# Substitutions in a minibinder against a nuclear transport factor 2 family protein

A helical glutamate stood out as a charged side chain on a largely nonpolar patch of the target, a nuclear transport factor 2 family protein from Actinomycetota.

Target sequence: MTTTINLEATVDTWLQAYGETDAAARTALIEQVWAPEGVLVDPPFTGTGHAEIAALAGAAQGQFPGHTFRRTSELDAHHDLARYTWELVGPDGTVAVAGTDVVLVGGDGKLQYVAGFFGEPAARAA

Starting minibinder, 88 residues: SNIFARLNREEKRYFFFFGFLYVMFVPDPPKDEKEEKIYVKLAIQIVNEFKDKEEFKKKMEKIIGKENKEIIEALEEAYDYIKEKAKQ

Co-folded model of the target and the binder:
Amino acid sequence: MTTTINLEATVDTWLQAYGETDAAARTALIEQVWAPEGVLVDPPFTGTGHAEIAALAGAAQGQFPGHTFRRTSELDAHHDLARYTWELVGPDGTVAVAGTDVVLVGGDGKLQYVAGFFGEPAARAA
Amino acid sequence: SNIFARLNREEKRYFFFFGFLYVMFVPDPPKDEKEEKIYVKLAIQIVNEFKDKEEFKKKMEKIIGKENKEIIEALEEAYDYIKEKAKQ
């Protein structure tokens, strides 16, 4: 019987942490899915480990109160890597930001590295 | 329409920089030394994107607008605070 280390559930739990207004609950979600030495590299910051990643998630929540992240694509995965798109959505349904994450998963199914990018890459100049 | 929606990709990056600094240090600053150490370590990454305080201020005024005087002053104070604490 296969134990479900479901990468989709792991990614969605990480995205959920941004919408969690209770700091302890947010940290618990992060501890559930992040390796203890995991690295988050997002446009404003790089953070390492649960405490720093929780601080970054809290800051994002404070800058965008009432907003939630949601995954907007299937995972595109190979080996220990996956990528997906996401949206930051306000309480009225307005999309404030859209972007792409690339993630590296460890053997224990936890996030080792998450890199975020805003929007899509620009088309190559002719 | 909100200002964020009109920003290009690079400008959005700076908008996030200033927003995170504001949230971390202005209305609800760190509660204790442990939290302060974490916040300063993260925030110095942003502060160090700028050559000096003058460049920080110019970019801030461009992104959030000179009319937002109270926010600009608060972020300038945060800049100095972060620089000082990062030396310790």
């Amino acid at each position: 019987m296969t134990t479900t280390i479901n990468l989709e559930a792991t990614v969605d739990t990480w995205l959920q942490a941004y919408g969690e207004t209770d700091a302890a609950a947010r940290t618990a979600l992060i501890e559930q899915v992040w390796a203890p030495e995991g690295v988050l590299v997002d446009p404003p910051f790089t953070g390492t480990g649960h405490a720093e990643i929780a601080a970054l998630a809290g800051a994002a929540q404070g800058q965008f109160p009432g907003h939630t992240f949601r995954r907007t694509s299937e995972l595109d995965a190979h080996h220990d890597l996956a990528r997906y798109t996401w949206e930051l959505v306000g309480p009225d349904g307005t999309v404030a930001v859209a972007g792409t994450d690339v993630v590296l998963v460890g053997g224990d199914g936890k996030l080792q590295y998450v890199a975020g990018f805003f929007g899509e890459p620009a088309a190559r100049a002719a | 329409s909100n200002i964020f929606a009109r920003l290009n990709r690079e400008e959005k990056r700076y908008f996030f920089f200033f927003g995170f600094l504001y949230v971390m240090f202005v209305p609800d600053p760190p509660k204790d030394e442990k939290e302060e150490k974490i916040y300063v370590k993260l925030a110095i990454q942003i502060v160090n994107e700028f050559k000096d305080k003058e460049e920080f201020k110019k970019k801030m005024e461009k992104i959030i607008g000179k009319e937002n005087k109270e926010i600009i002053e608060a972020l300038e104070e945060a800049y100095d605070y972060i620089k000082e604490k990062a030396k310790q």

All structures and binding effects described here were inferred by computation, and none was observed in an experiment.

That glutamate, E52, met the binder's second helix. The binder's first helix lay across target residues including P44, F45, A59, F64 and F118, and its N-terminal loop reached target A96 and V97. Each mutant was made from the running best, initially the starting design, and every substitution was in the binder.

## F15H and F20L

The model output for F15H with F20L was greatly impaired binding. In helix 1, F15 had made a backbone hydrogen bond to target Q63, which H15 only grazed. L20 kept target F45 and A59 but traded L56 for A60. Either loss may have mattered, and the starting design remained the running best.

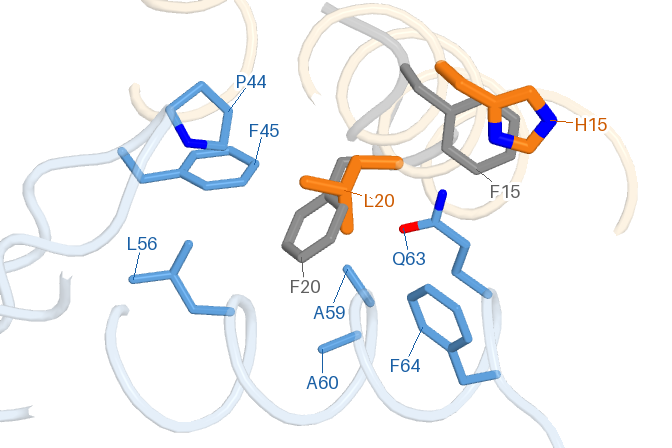
F20L and F15H, with old side chains in gray, new ones in orange and target residues, including F45, L56 and Q63, in blue. In every panel, a dashed line is a polar contact in that particular model; some don't hold up in repeat predictions, and the text doesn't count them.

## R9L and M24W

The affinity of the R9L and M24W mutant was predicted to stay about level with the running best. In helix 1, position 9 gave up a hydrogen bond to the target's E120 backbone and leaned on F118 instead. W24 kept target A59, added F45 and L56, and hydrogen-bonded to the A55 backbone. Gains and losses may have cancelled, and neither substitution was kept.

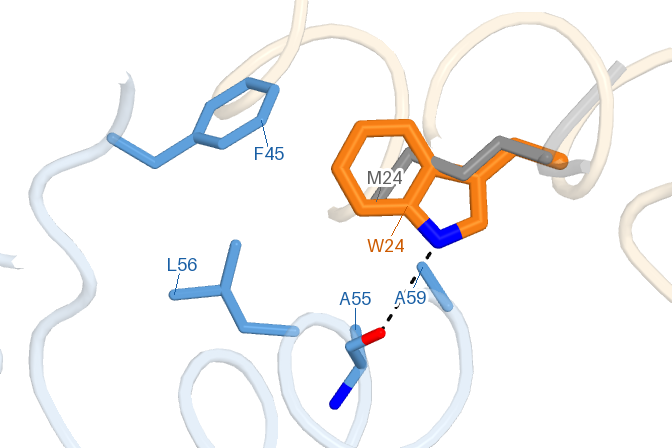
M24W beside target F45, A55, L56 and A59.

## F4P and F16M

With F4P and F16M, the binder's modeled hold on the target was essentially unchanged. Proline lost the contacts that loop residue F4 had made with target A96 and V97, while binder I3 reached target F64. In helix 1, M16 kept target F64 and F118 and exchanged V97 for Q63. The pair was not carried forward.

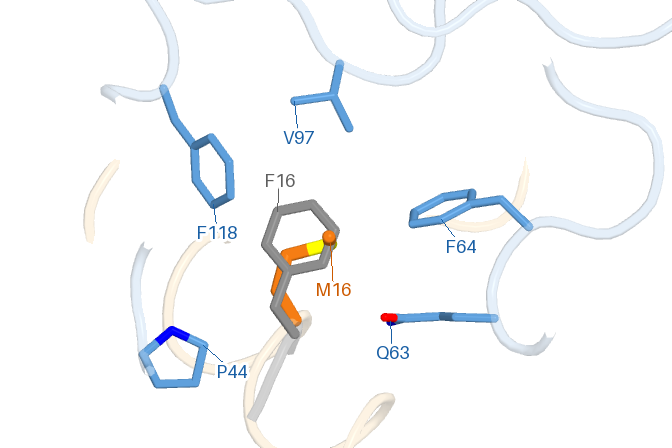
F16M among target P44, Q63, F64, V97 and F118.

## I38L and L42R

The mutant carrying I38L and L42R showed a large loss in computed affinity. Both original helix 2 residues had rested against target E52, and L42 also against L56. The mutant could not be placed reliably, so its contacts were unknown. A charge beside the target's nonpolar L56 was a plausible cause, although I38L could not be excluded. Both were dropped.

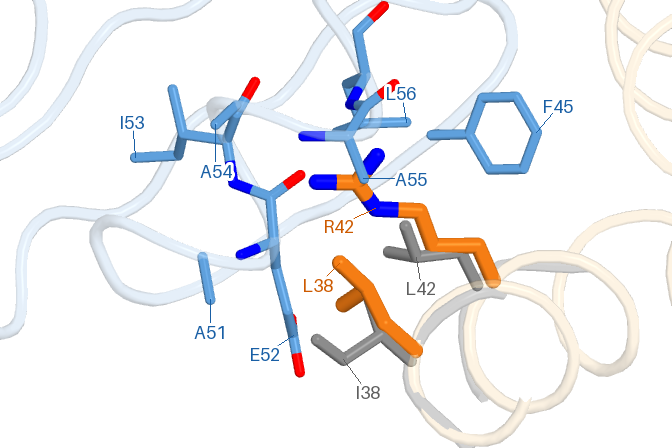
L42R and I38L laid onto the earlier design's pose, near target F45, E52, A55 and L56.

## K41R and I46L

Modeled together, K41R and I46L appeared to leave binding unaffected. In helix 2, arginine preserved the positive charge and the salt bridge to target E52. L46 settled against target P44, which isoleucine had only brushed. Binder F17 gained target F45, while binder F15 lost its backbone hydrogen bond to Q63. The running best did not change.

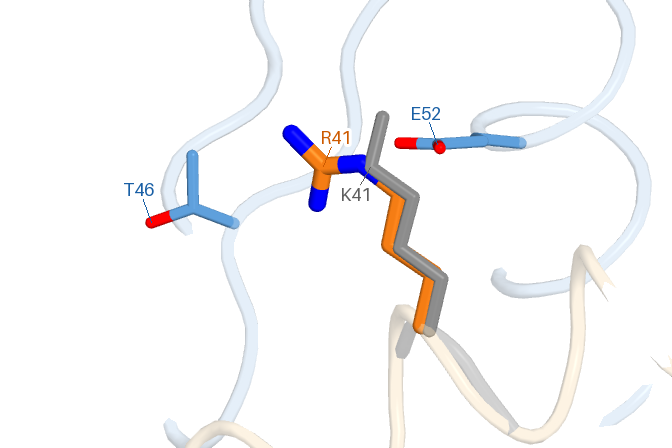
K41R beside target T46 and E52.

## R13H

For R13H, the model returned essentially unaltered binding. Arginine and histidine at this helix 1 position both lay against target P43, which suggested that the contact did not need a long, charged side chain. R13 was retained.

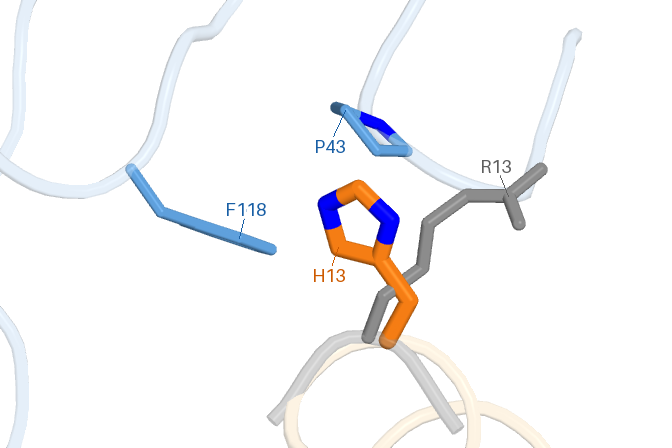
R13H near target P43 and F118.

## F16M and F20M

The predicted affinity of the F16M and F20M mutant rose above the running best. M16 kept target F64 and F118, let go of V97, and added P44 and Q63. M20 kept target F45, L56 and A59 and added A60. Elsewhere, binder F4 and K12 gained target F118, and binder F17 gained target F45.

Flexible methionines may have fitted this surface more closely than the two rigid rings, letting their neighbors settle too. F16M had brought no net gain alongside F4P, but neither methionine was introduced alone, so the credit stayed with the pair. This mutant became the running best.

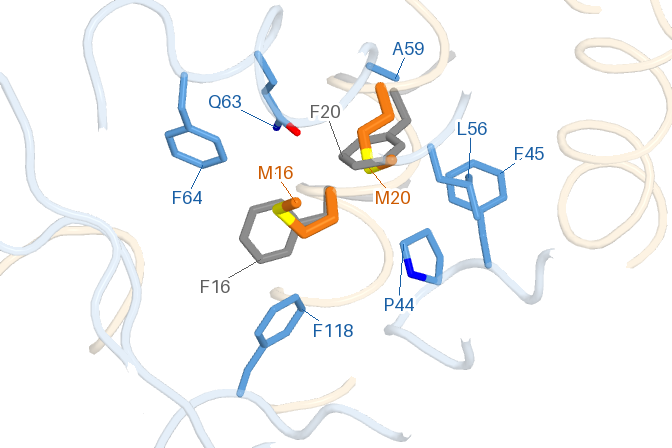
F20M and F16M against target P44, F45, L56, A59, Q63, F64 and F118.

## D52S

With D52S, the binder's expected hold stayed about the same. This binder loop position made no lasting contact with the target as either aspartate or serine, and the substitution was not kept.

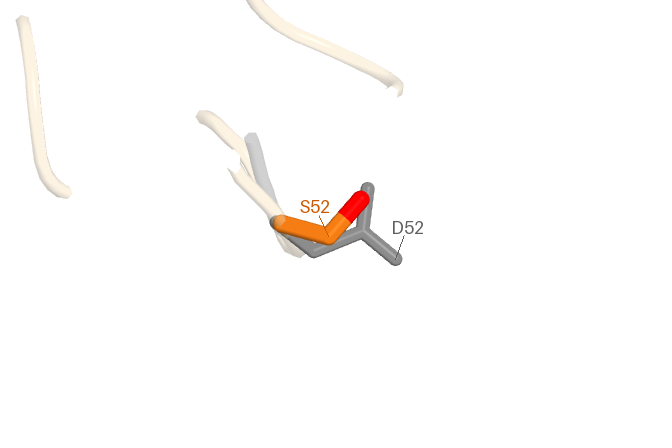
D52S, with no target residue close enough to be drawn.

## N2R

Mutant N2R showed no appreciable change in computed affinity. Loop residue N2 had hydrogen-bonded to the target's V95 backbone and touched A96, whereas arginine found no stable partner. Those contacts therefore seemed dispensable, although N2 stayed in the design.

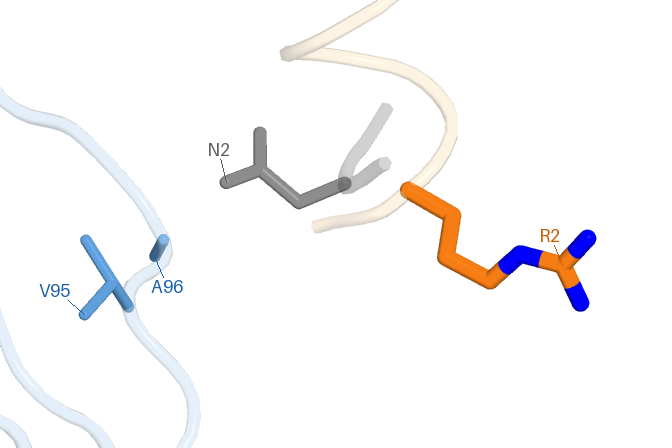
N2R near target V95 and A96.

## F15Y

When F15Y was modeled, it appeared to leave binding as it was. The backbone hydrogen bond to target Q63 survived, as might be expected when only a hydroxyl was added to the far end of the ring. F15 was retained.

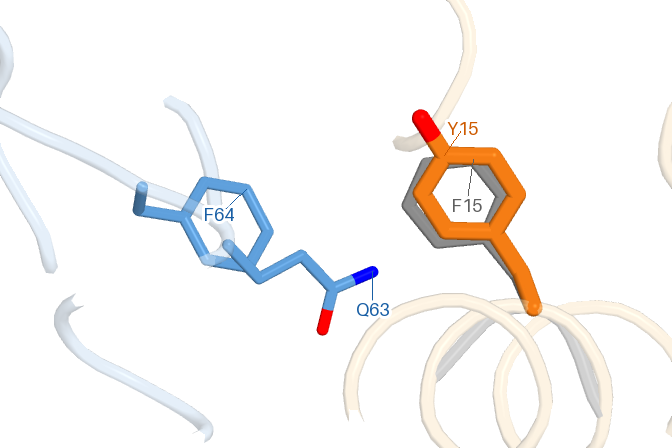
F15Y beside target Q63 and F64.

## M16W

The model's result for M16W was impaired binding. Tryptophan kept target P44, F64 and F118 but exchanged Q63 for V97. Binder M24 gained target F45, while binder F4, R13 and F17 lost target F118, P44 and F45, respectively. The bulky indole may have held these neighbors away from the surface, and M16 stayed.

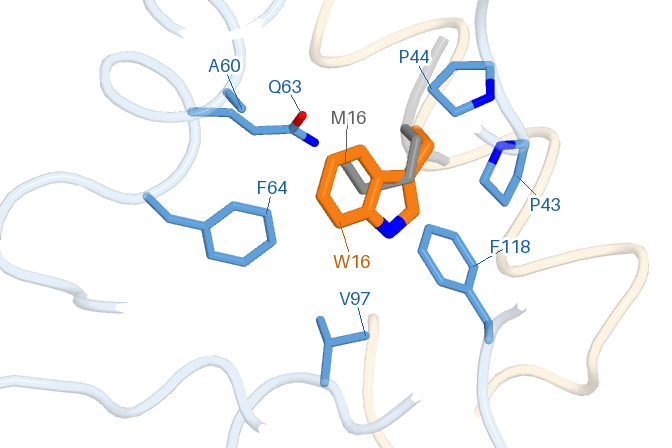
M16W among target residues including P44, Q63, F64, V97 and F118.

## K12I and I38S

The affinity of the K12I and I38S mutant was predicted to sink far below the running best. I12, in helix 1, added target V97 to its F118 contact, and S38 still touched target E52, but the binder shifted on the target. Binder M16 left target Q63 and F64 for F45, with binder F15 taking its place, and binder F4 lost target F118. Either the branched residue at 12 or the small polar one at 38 could have unsettled the fit. Both were discarded.

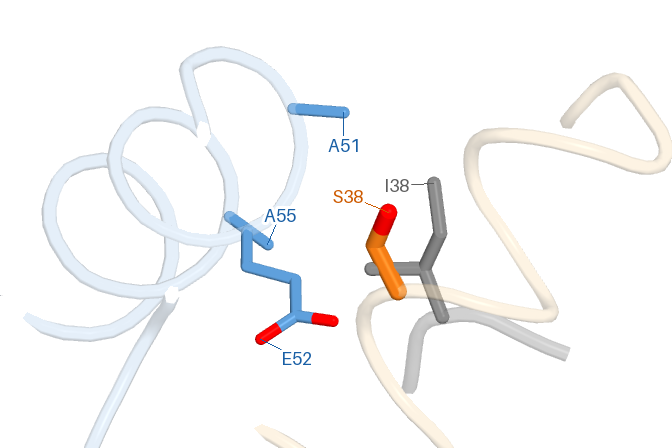
I38S beside target A51, E52 and A55.

## F4Y and Y39Q

With F4Y and Y39Q, the modeled hold loosened greatly. Y4 kept target V97 but touched A96 in place of F118. In helix 2, Q39 lost the contact that tyrosine had made with target A55. Binder K12, R13 and F17 also lost contacts. Both substitutions added polarity against nonpolar surface, which may explain the decline, but their shares could not be separated. Neither was kept.

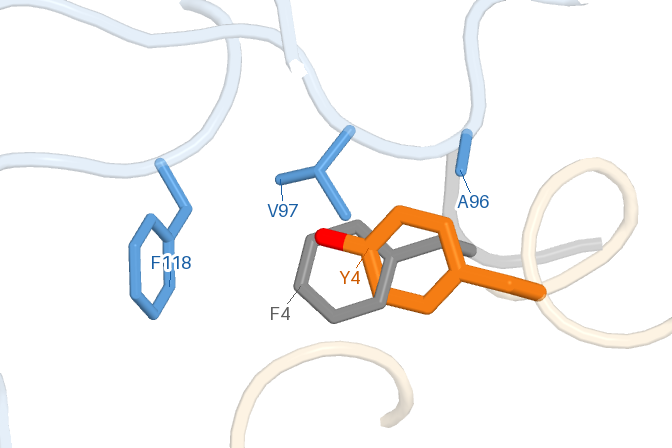
F4Y near target A96, V97 and F118.

## I44L

Mutant I44L showed a gain in computed affinity. Neither isoleucine nor leucine at this helix 2 position touched the target consistently, so the contacts did not explain the result. Leucine generally suits a helix better and may have steadied the binder itself. I44L joined the two methionines in the running best.

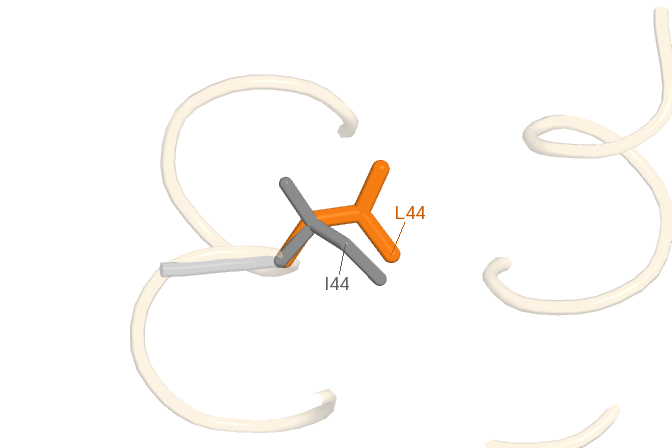
I44L, with no target residue near enough to be shown.

## I38E

In the model, I38E appeared to impair binding. Glutamate stayed against target E52, hydrogen-bonded to its backbone and added A51, but binder K41 no longer packed against E52. Placing one negative charge beside another may have outweighed the new contacts. I38 was retained.

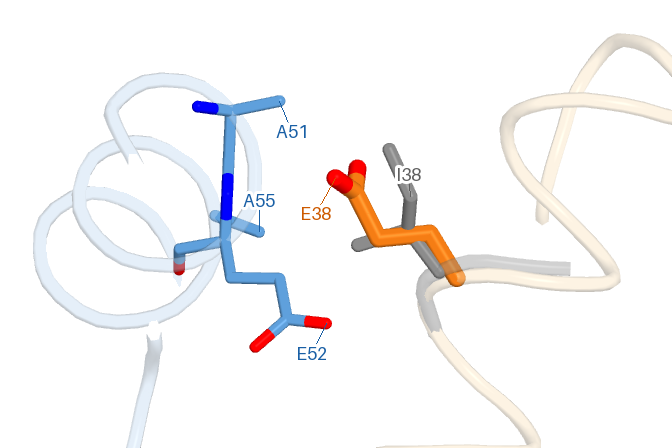
I38E next to target A51, E52 and A55.

## M16Y

The model output for M16Y was weaker binding. Tyrosine kept target F64 and F118, gained P44 and V97, and lost Q63. Binder N2 came away from target V95 and A96, while binder R9 gained hydrogen bonds to the target backbone. As with tryptophan, a large rigid ring seemed to fit less well than methionine, which stayed.

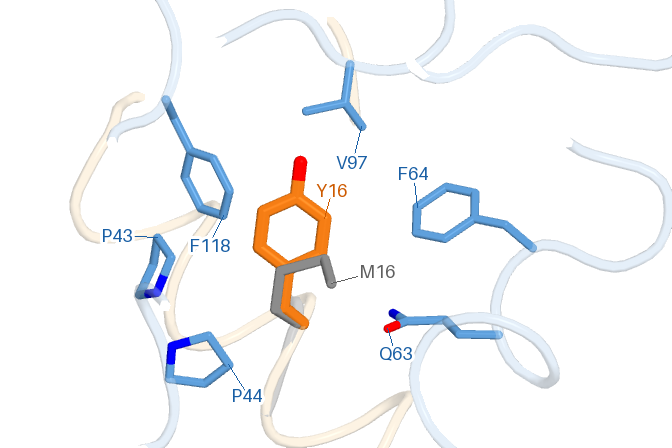
M16Y among target residues including P44, Q63, F64, V97 and F118.

## M20R

The M20R mutant's predicted affinity stayed roughly level with the running best. Arginine kept target F45, A59 and A60, lost L56 and formed a salt bridge with target D42, while binder M16 lost target Q63. Arginine's long, flexible stem probably stood in for methionine, with the bridge offsetting the cost of its charge. M20 was retained.

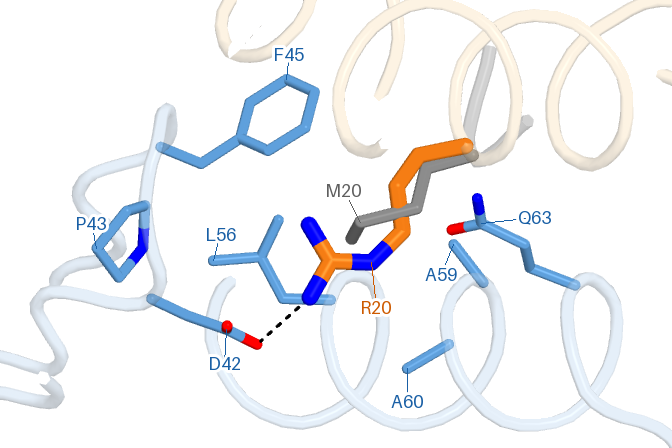
M20R among target residues including D42, F45, L56, A59 and A60.

## Q45L

With Q45L, the binder's hold was predicted to loosen. In helix 2, glutamine had lain against target T46 and hydrogen-bonded to its backbone. Leucine could not form that bond and scarcely reached T46, which probably accounted for the loss. Q45 stayed.

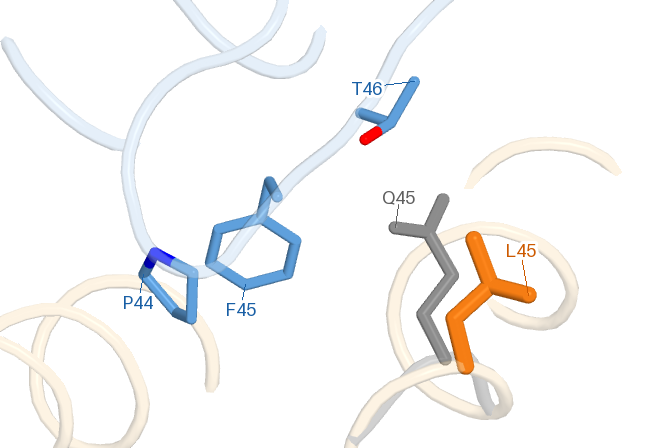
Q45L beside target P44, F45 and T46.

## The design with F16M, F20M and I44L

The overall best design carried F16M, F20M and I44L. It was predicted to bind far better than the starting design, and its interface was modeled with confidence.

Final sequence: SNIFARLNREEKRYFMFFGMLYVMFVPDPPKDEKEEKIYVKLALQIVNEFKDKEEFKKKMEKIIGKENKEIIEALEEAYDYIKEKAKQ

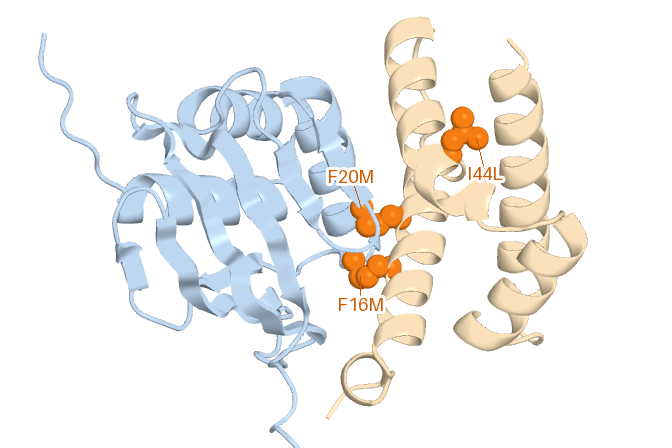
The whole final complex, with the target in pale blue, the binder in pale orange and the side chains changed by F16M, F20M and I44L as orange spheres.

## What the predictions favored

The predictions favored a nonpolar face on helix 1, with long, flexible side chains at binder positions 16 and 20. Methionine at 16, against target Q63, F64 and F118, did better than tryptophan or tyrosine. Methionine at 20 covered target F45, L56, A59 and A60, and an arginine that reached target D42 did about as well.

On helix 2, the favored design had glutamine at 45 for the target's T46 backbone, a positive residue at 41 for target E52, nonpolar residues at 38 and 42, and leucine at 44, away from the interface. Binder positions 2, 13 and 52 each tolerated the substitution tried, and 15 accepted tyrosine.

The clearest things to avoid were large rings at 16, a negative charge at 38 and loss of the hydrogen-bonding side chain at 45. The largest predicted losses came from pairs and counted only against those combinations: F15H with F20L, I38L with L42R, K12I with I38S, and F4Y with Y39Q.